# Nanobody variants against an Anaerococcus Se/S carrier-like protein

## Target and binding site

The target is a putative Se/S carrier protein-like domain-containing protein from Anaerococcus, and the sequence used may represent a single domain of it.

Target sequence: MLGEDFVLFSFEKFEDPAAALDKLKNFDKARLIPLPPEIDAGCGYALRIREKDLTKALAILEESDYDGIFLMERDKNGRRVISSYVF

Starting nanobody (VHH), 124 residues: EVQLVESGGGVVQPGGSLRLSCAASGFTFRHYVMYWYRQAAGIERELIASILNRRSIYYVDSVKGRFTISRDNSENTMYLQMNSLRAEDTGLYYCAAKRPKGSGSSGHESMFYWGQGTLVTVSS

The two are predicted to dock like this:
Amino acid sequence: MLGEDFVLFSFEKFEDPAAALDKLKNFDKARLIPLPPEIDAGCGYALRIREKDLTKALAILEESDYDGIFLMERDKNGRRVISSYVF
Amino acid sequence: EVQLVESGGGVVQPGGSLRLSCAASGFTFRHYVMYWYRQAAGIERELIASILNRRSIYYVDSVKGRFTISRDNSENTMYLQMNSLRAEDTGLYYCAAKRPKGSGSSGHESMFYWGQGTLVTVSS
């Protein structure tokens, strides 16, 4: 495996990504990225965190802080694959 | 009715071990992130470990390598194996559960549910 898997939070409102990132500012490799085209959301930015940090992030973020949760991983050929996070 | 019931707390000497259990009912256990928090006297409650699945497990630095969180979805139970216990591990240990917002979730599923806590005392 090449690297870490990530989780993406999607948002409906334009101002929400920055506010969510501020709550997670001490998370390593947490940052905003352009919304991948695979995700249908009202806002064009997603918040990326490492997958291993998901449970910690969810203890901090409230329901109103985001819209959806997605897994971003690599398949065996190294291609990016994005899917709804399955709980 | 949602219930989280912790057990397994007690008095143990430094270097000893305890295994905590959290029995859950009233929700679809596998869909919830499960958490252990601890609260020492005079201190705010802190997150020490959490688990969704084998790929999504978190430990605070002070317990890494000593504590192991696990869950058994068929038994609706979460566990915390605590080894190499230290005096600073003394405190009230809470089980908590939260279902993250996703497609189709309702507001009540996104709130934390809390147990009453089980006391761990590490004392010589």

The site on the target combines helical residues between E51 and E63, the nearby Y66 and D67, and a C-terminal loop bearing Y85 and F87. The binder meets it mainly through its three complementarity-determining regions, CDR1, CDR2 and CDR3. Numbering is sequential along each chain and follows no antibody scheme.

Each trial mutates the current lead, initially the starting nanobody, and is compared with it. All structures and outcomes are computational predictions, assessed at the interface, and none is measured.

## CDR3 and the CDR2 contact with target Y85

In trial 1, K101Y is predicted to render the binder less potent at binding the target. In CDR3, K101 lies against target E63, Y66 and D67 and hydrogen bonds with Y66. The tyrosine variant cannot be placed reliably, so its contacts are unknown. A rigid ring may fit poorly where a flexible, positively charged chain runs between acidic residues.

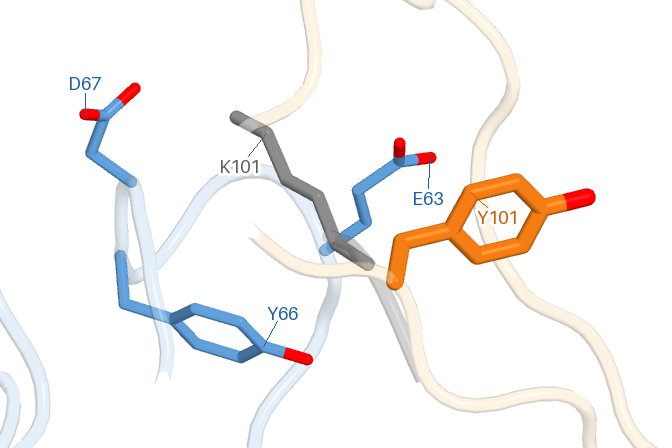
K101Y, with the old side chain in gray, the new one in orange, and target E63, Y66 and D67 in blue. Dashes in these pictures mark polar contacts in a single prediction; only those that persist from model to model count as bonds in the text.

Predicted binding with G107S holds in trial 2. The CDR3 glycine only grazes target E63, and the serine makes no lasting contact. The position appears peripheral enough to accept a small side chain.

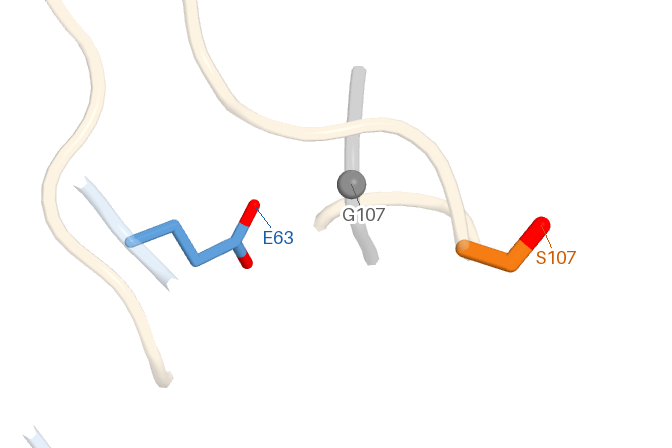
G107S shown with target E63.

Against the current lead, the S56T variant of trial 3 ties on computed affinity. Serine and threonine at this CDR2 position both hydrogen bond to target Y85. Threonine retains the hydroxyl, and its extra methyl group seems to make little difference.

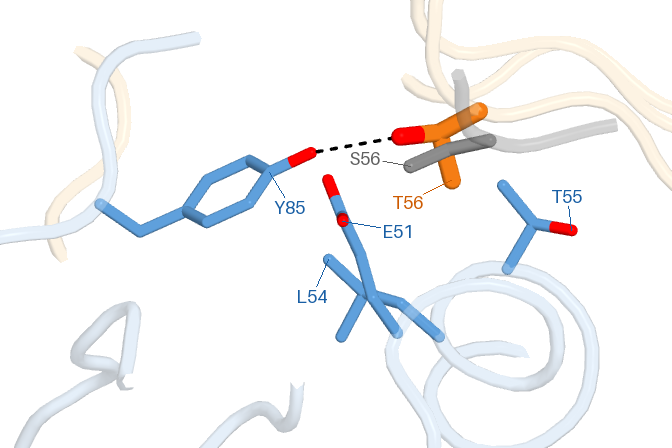
S56T shown with target E51, L54, T55 and Y85.

## Positions facing target T55, E63 and F87

In trial 4, the expected effect of P100L/S110V is that binding gets weaker. In the lead's CDR3, P100 rests against target L58 and F87, and S110 against target E63. The variant has no dependable binding geometry. Losing proline may loosen the loop, and valine may suit an acidic neighbor less well than serine, but the trial does not separate these effects.

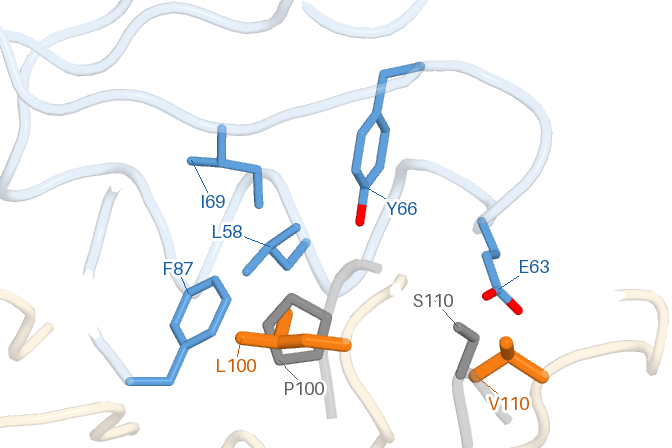
P100L/S110V shown with target L58, E63, Y66, I69 and F87.

In trial 5, V33Y/L52D renders the binder far less potent in the prediction. Binder V33 in CDR1 contacts target T55, while L52 in CDR2 sits against the aromatic target residues Y85 and F87. How the variant docks is uncertain. Tyrosine could crowd the helix, and aspartate would put a charge against a largely nonpolar surface, so either or both could account for the loss.

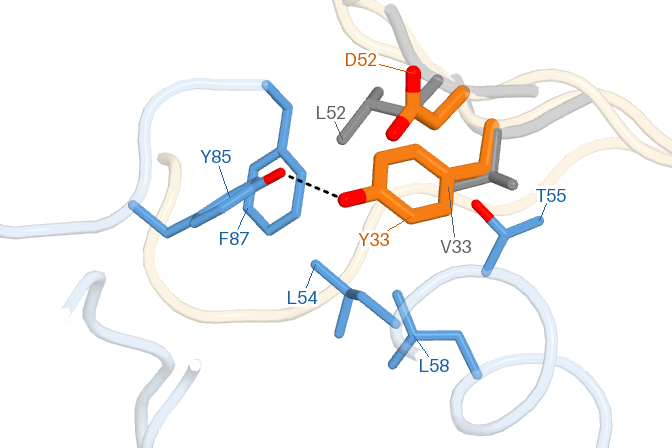
V33Y/L52D shown with target L54, T55, L58, Y85 and F87.

Modelled binding with V33L/K101L worsens in trial 6. The original residues contact target T55 and the E63, Y66 and D67 patch, respectively, and neither leucine can be located with confidence. Both variants that replace K101 thus fare worse, which is consistent with a preference for lysine, although the larger side chain at position 33 may also contribute here.

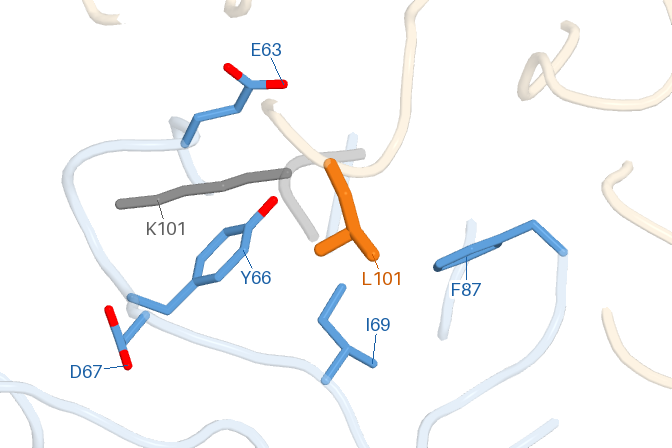
K101L shown with target E63, Y66, D67, I69 and F87.

The L52S/S110Y variant of trial 7 loses to the current lead on predicted affinity. It alters the binder residues that meet target Y85 and F87 (L52) and target E63 (S110), and no trustworthy arrangement of the complex emerges. Serine offers the aromatic pair much less nonpolar surface than leucine, while tyrosine adds bulk near E63. The share of each is unresolved.

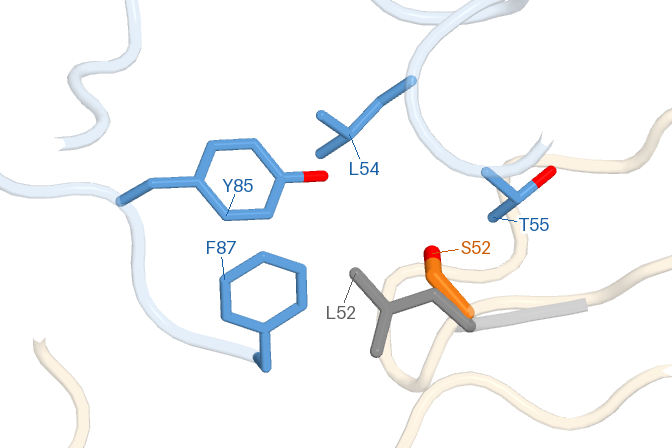
L52S shown with target L54, T55, Y85 and F87.

## CDR1 and CDR2 near the target's C-terminus

In trial 8, N53S is expected to make binding neither stronger nor weaker. Binder N53 in CDR2 brushes target Y85, whereas serine has no persistent contact. The hydrogen bond from binder S56 to Y85 also disappears, which suggests that this bond contributes little.

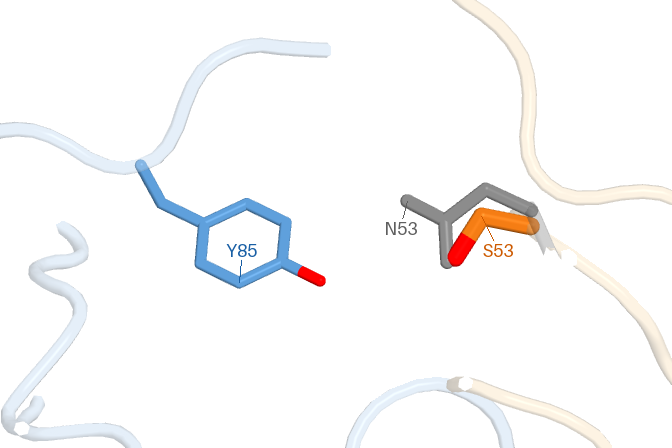
N53S shown with target Y85.

In trial 9, H31M leaves the binder's predicted potency neither higher nor lower. The CDR1 histidine has no stable contact with the target, and methionine only just reaches target F87. So light a touch is apparently too little to matter, and the starting nanobody remains the lead.

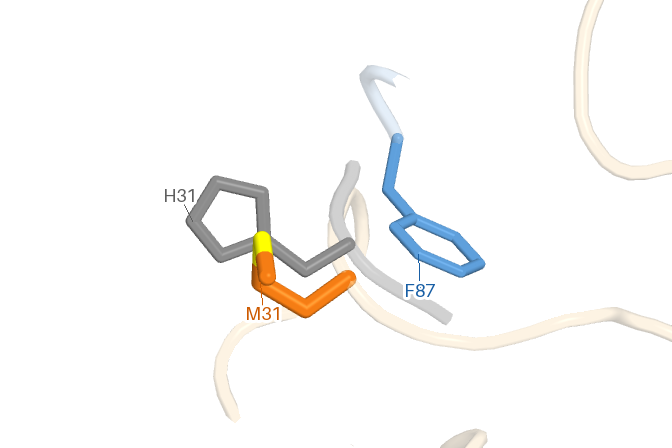
H31M shown with target F87.

Computed binding with S56V improves in trial 10. The binder gives up its serine hydrogen bond to target Y85, and valine settles against target E51 and K52 on the helix. Valine resembles threonine in shape but has a methyl in place of the hydroxyl. Since threonine only ties, the gain plausibly comes from a fully nonpolar side chain meeting the aliphatic portions of these charged residues. S56V is carried forward.

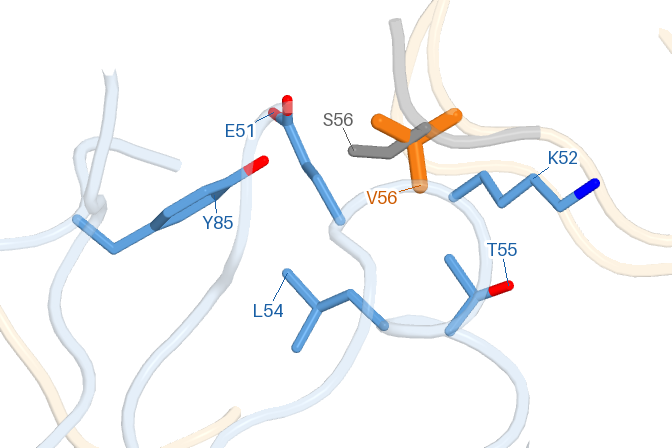
S56V shown with target E51, K52, L54, T55 and Y85.

Against the current lead, now containing V56, the R30L variant of trial 11 wins on predicted affinity. Arginine at this CDR1 position makes no sustained contact, and leucine makes only a glancing one with target F87. However, the neighboring binder residue H31 gains a hydrogen bond to the F87 backbone, so the benefit may arise indirectly from how the loop sits. R30L joins S56V in the lead.

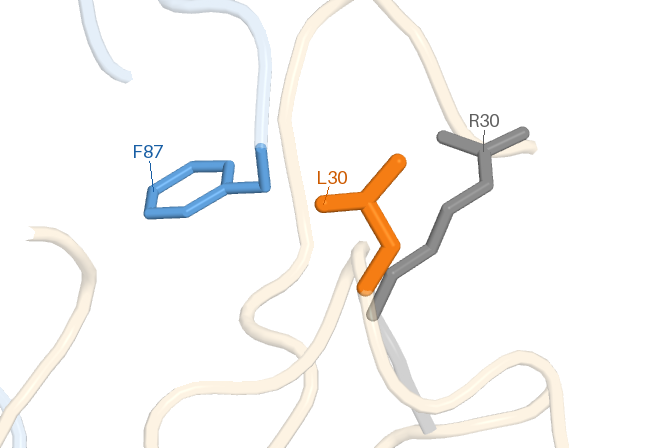
R30L shown with target F87.

## The helical face and its flanks

In trial 12, the expected effect of S50T/L52I is that binding gets much weaker. In CDR2, S50 hydrogen bonds to target T55 and L52 lies against target Y85 and F87. The variant yields no reliable placement. Both mutations preserve chemical character but add a branch next to the backbone, which suggests that shape is tightly constrained at one or both positions.

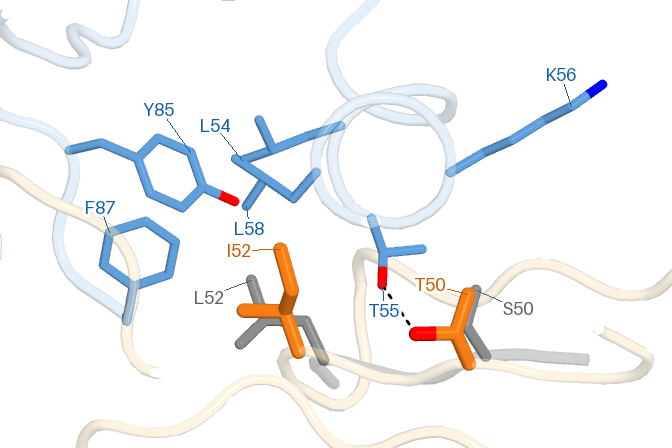
S50T/L52I shown with target L54, T55, K56, L58, Y85 and F87.

In trial 13, H31E/F112A renders the modelled binder neither more nor less potent. Binder position 31 loses its hydrogen bond to the target F87 backbone, and position 112 in CDR3 loses contact with target A59. Meanwhile, the backbone of binder K101 regains a hydrogen bond to target Y66, present at the start but absent from the current lead. The lost contacts may be minor or may be offset by this bond. The pair is not retained.

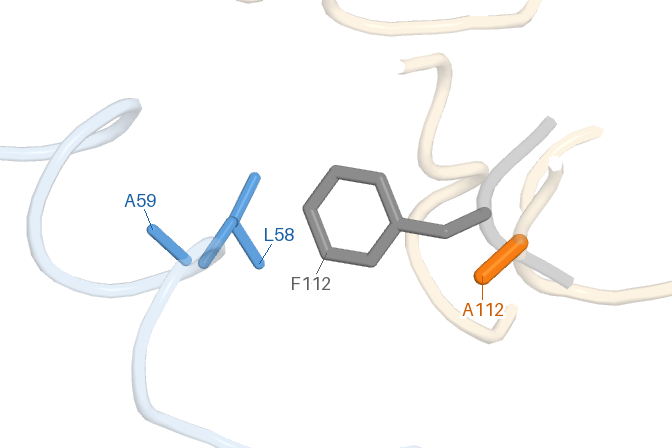
F112A shown with target L58 and A59.

Predicted binding with Y35F/R55G worsens in trial 14. Binder Y35 in CDR1 hydrogen bonds to the target T55 backbone and rests against T55 and A59. Phenylalanine, lacking the hydroxyl, keeps only the packing with T55. In CDR2, glycine removes the salt bridges from R55 to target D5 and E51.

Binder R54 now pairs with target E51 and contacts Y85, and binder L52 reaches target T55, but these adjustments evidently fall short. The loss of polar interactions at either mutated position could explain the result.

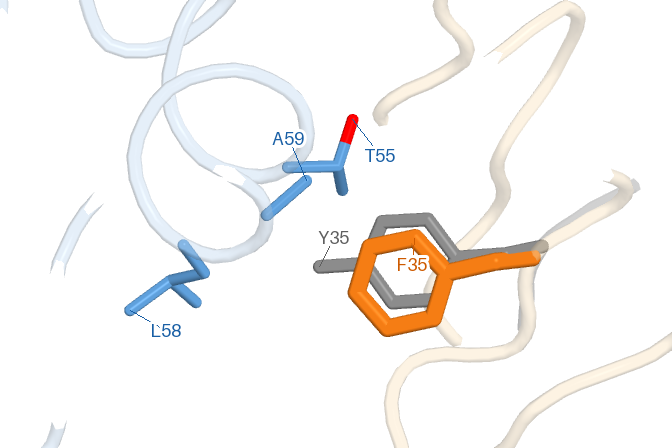
Y35F shown with target T55, L58 and A59.

Against the current lead, the Y35H variant of trial 15 loses heavily on computed affinity. Tyrosine engages target T55 and A59, whereas the histidine variant has no well-defined position on the target. This single mutation isolates position 35 as sensitive. Histidine can form hydrogen bonds, but it is shorter and probably cannot reproduce both the reach of the tyrosine hydroxyl and the packing of its ring.

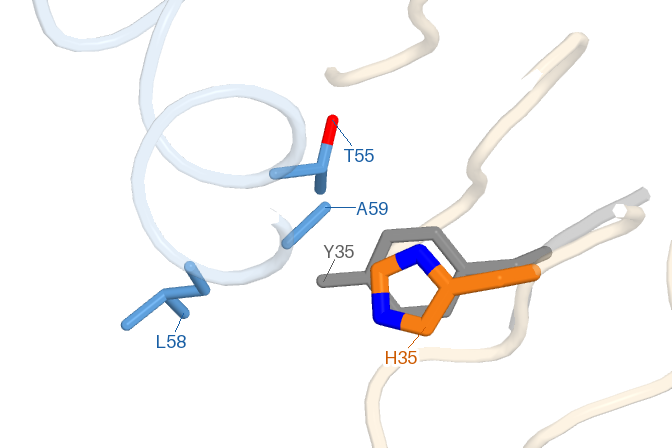
Y35H shown with target T55, L58 and A59.

In trial 16, the expected effect of H31E/E109G is that binding gets stronger. Binder position 31 again loses its bond to the target F87 backbone. In CDR3, E109 has no stable contact, but the glycine replacing it hydrogen bonds through its backbone to target E63. Elsewhere in that loop, H108 gains a hydrogen bond to target E63, S103 meets target F87, and the K101 backbone bond to target Y66 returns.

Removing a negative charge near E63 and adding flexibility may let CDR3 approach more closely. H31E also occurs in the tied variant of trial 13, but neither mutation is tested alone, so the gain belongs to the pair. Both are carried forward.

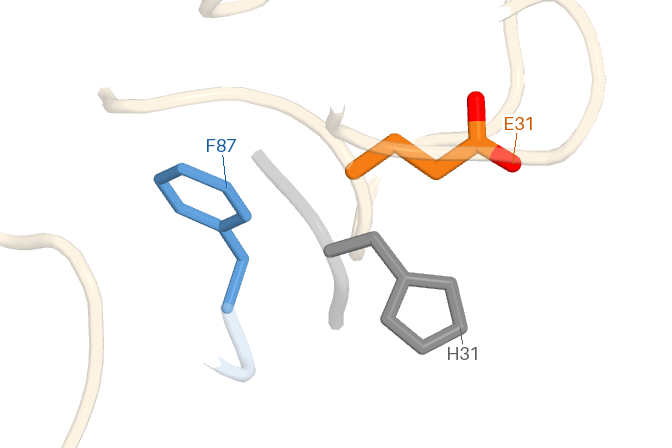
H31E shown with target F87.

## The whole interface

The best design overall is R30L/H31E/S56V/E109G. Its predicted binding is far better than that of the starting nanobody, and its interface is modelled with confidence.

Final sequence: EVQLVESGGGVVQPGGSLRLSCAASGFTFLEYVMYWYRQAAGIERELIASILNRRVIYYVDSVKGRFTISRDNSENTMYLQMNSLRAEDTGLYYCAAKRPKGSGSSGHGSMFYWGQGTLVTVSS

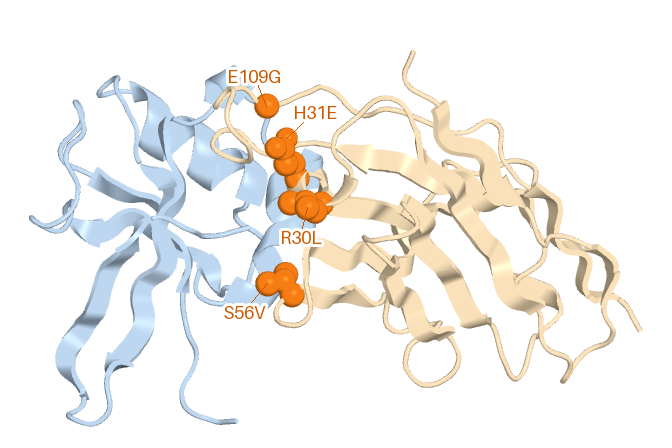
The final complex, with the target in pale blue, the binder in pale orange, and the side chains that differ from the start as orange spheres.

The predictions favor a binder that fits closely around target T55. Tyrosine at binder position 35 has the clearest support, combining ring packing with hydrogen bonds to the backbone of target T55 and A59 in the final design. Compact V33 and small, polar S50 also meet T55, nonpolar L52 covers target Y85 and F87, and positively charged R55 pairs with target D5 and E51. The evidence for these four comes from paired mutations. At position 56, nonpolar valine is preferred to serine or threonine.

In CDR3, the predictions favor lysine at 101 along target E63, Y66 and D67. On paired evidence, they also favor proline at 100 against target L58 and F87, and glycine at 109 near E63. Binder K98 bonds to the backbone of target L58 and L61, and binder Y58 lies against target K56, but neither is varied. At the periphery, leucine is preferred to arginine at binder position 30, while positions 31, 53, 107 and 112 appear to tolerate the substitutions tried.

The changes to avoid, on these predictions, are histidine at 35, tyrosine at 101, and combinations that enlarge V33, add branching at 50 and 52, make position 52 polar, or remove the Y35 hydroxyl together with the R55 charge.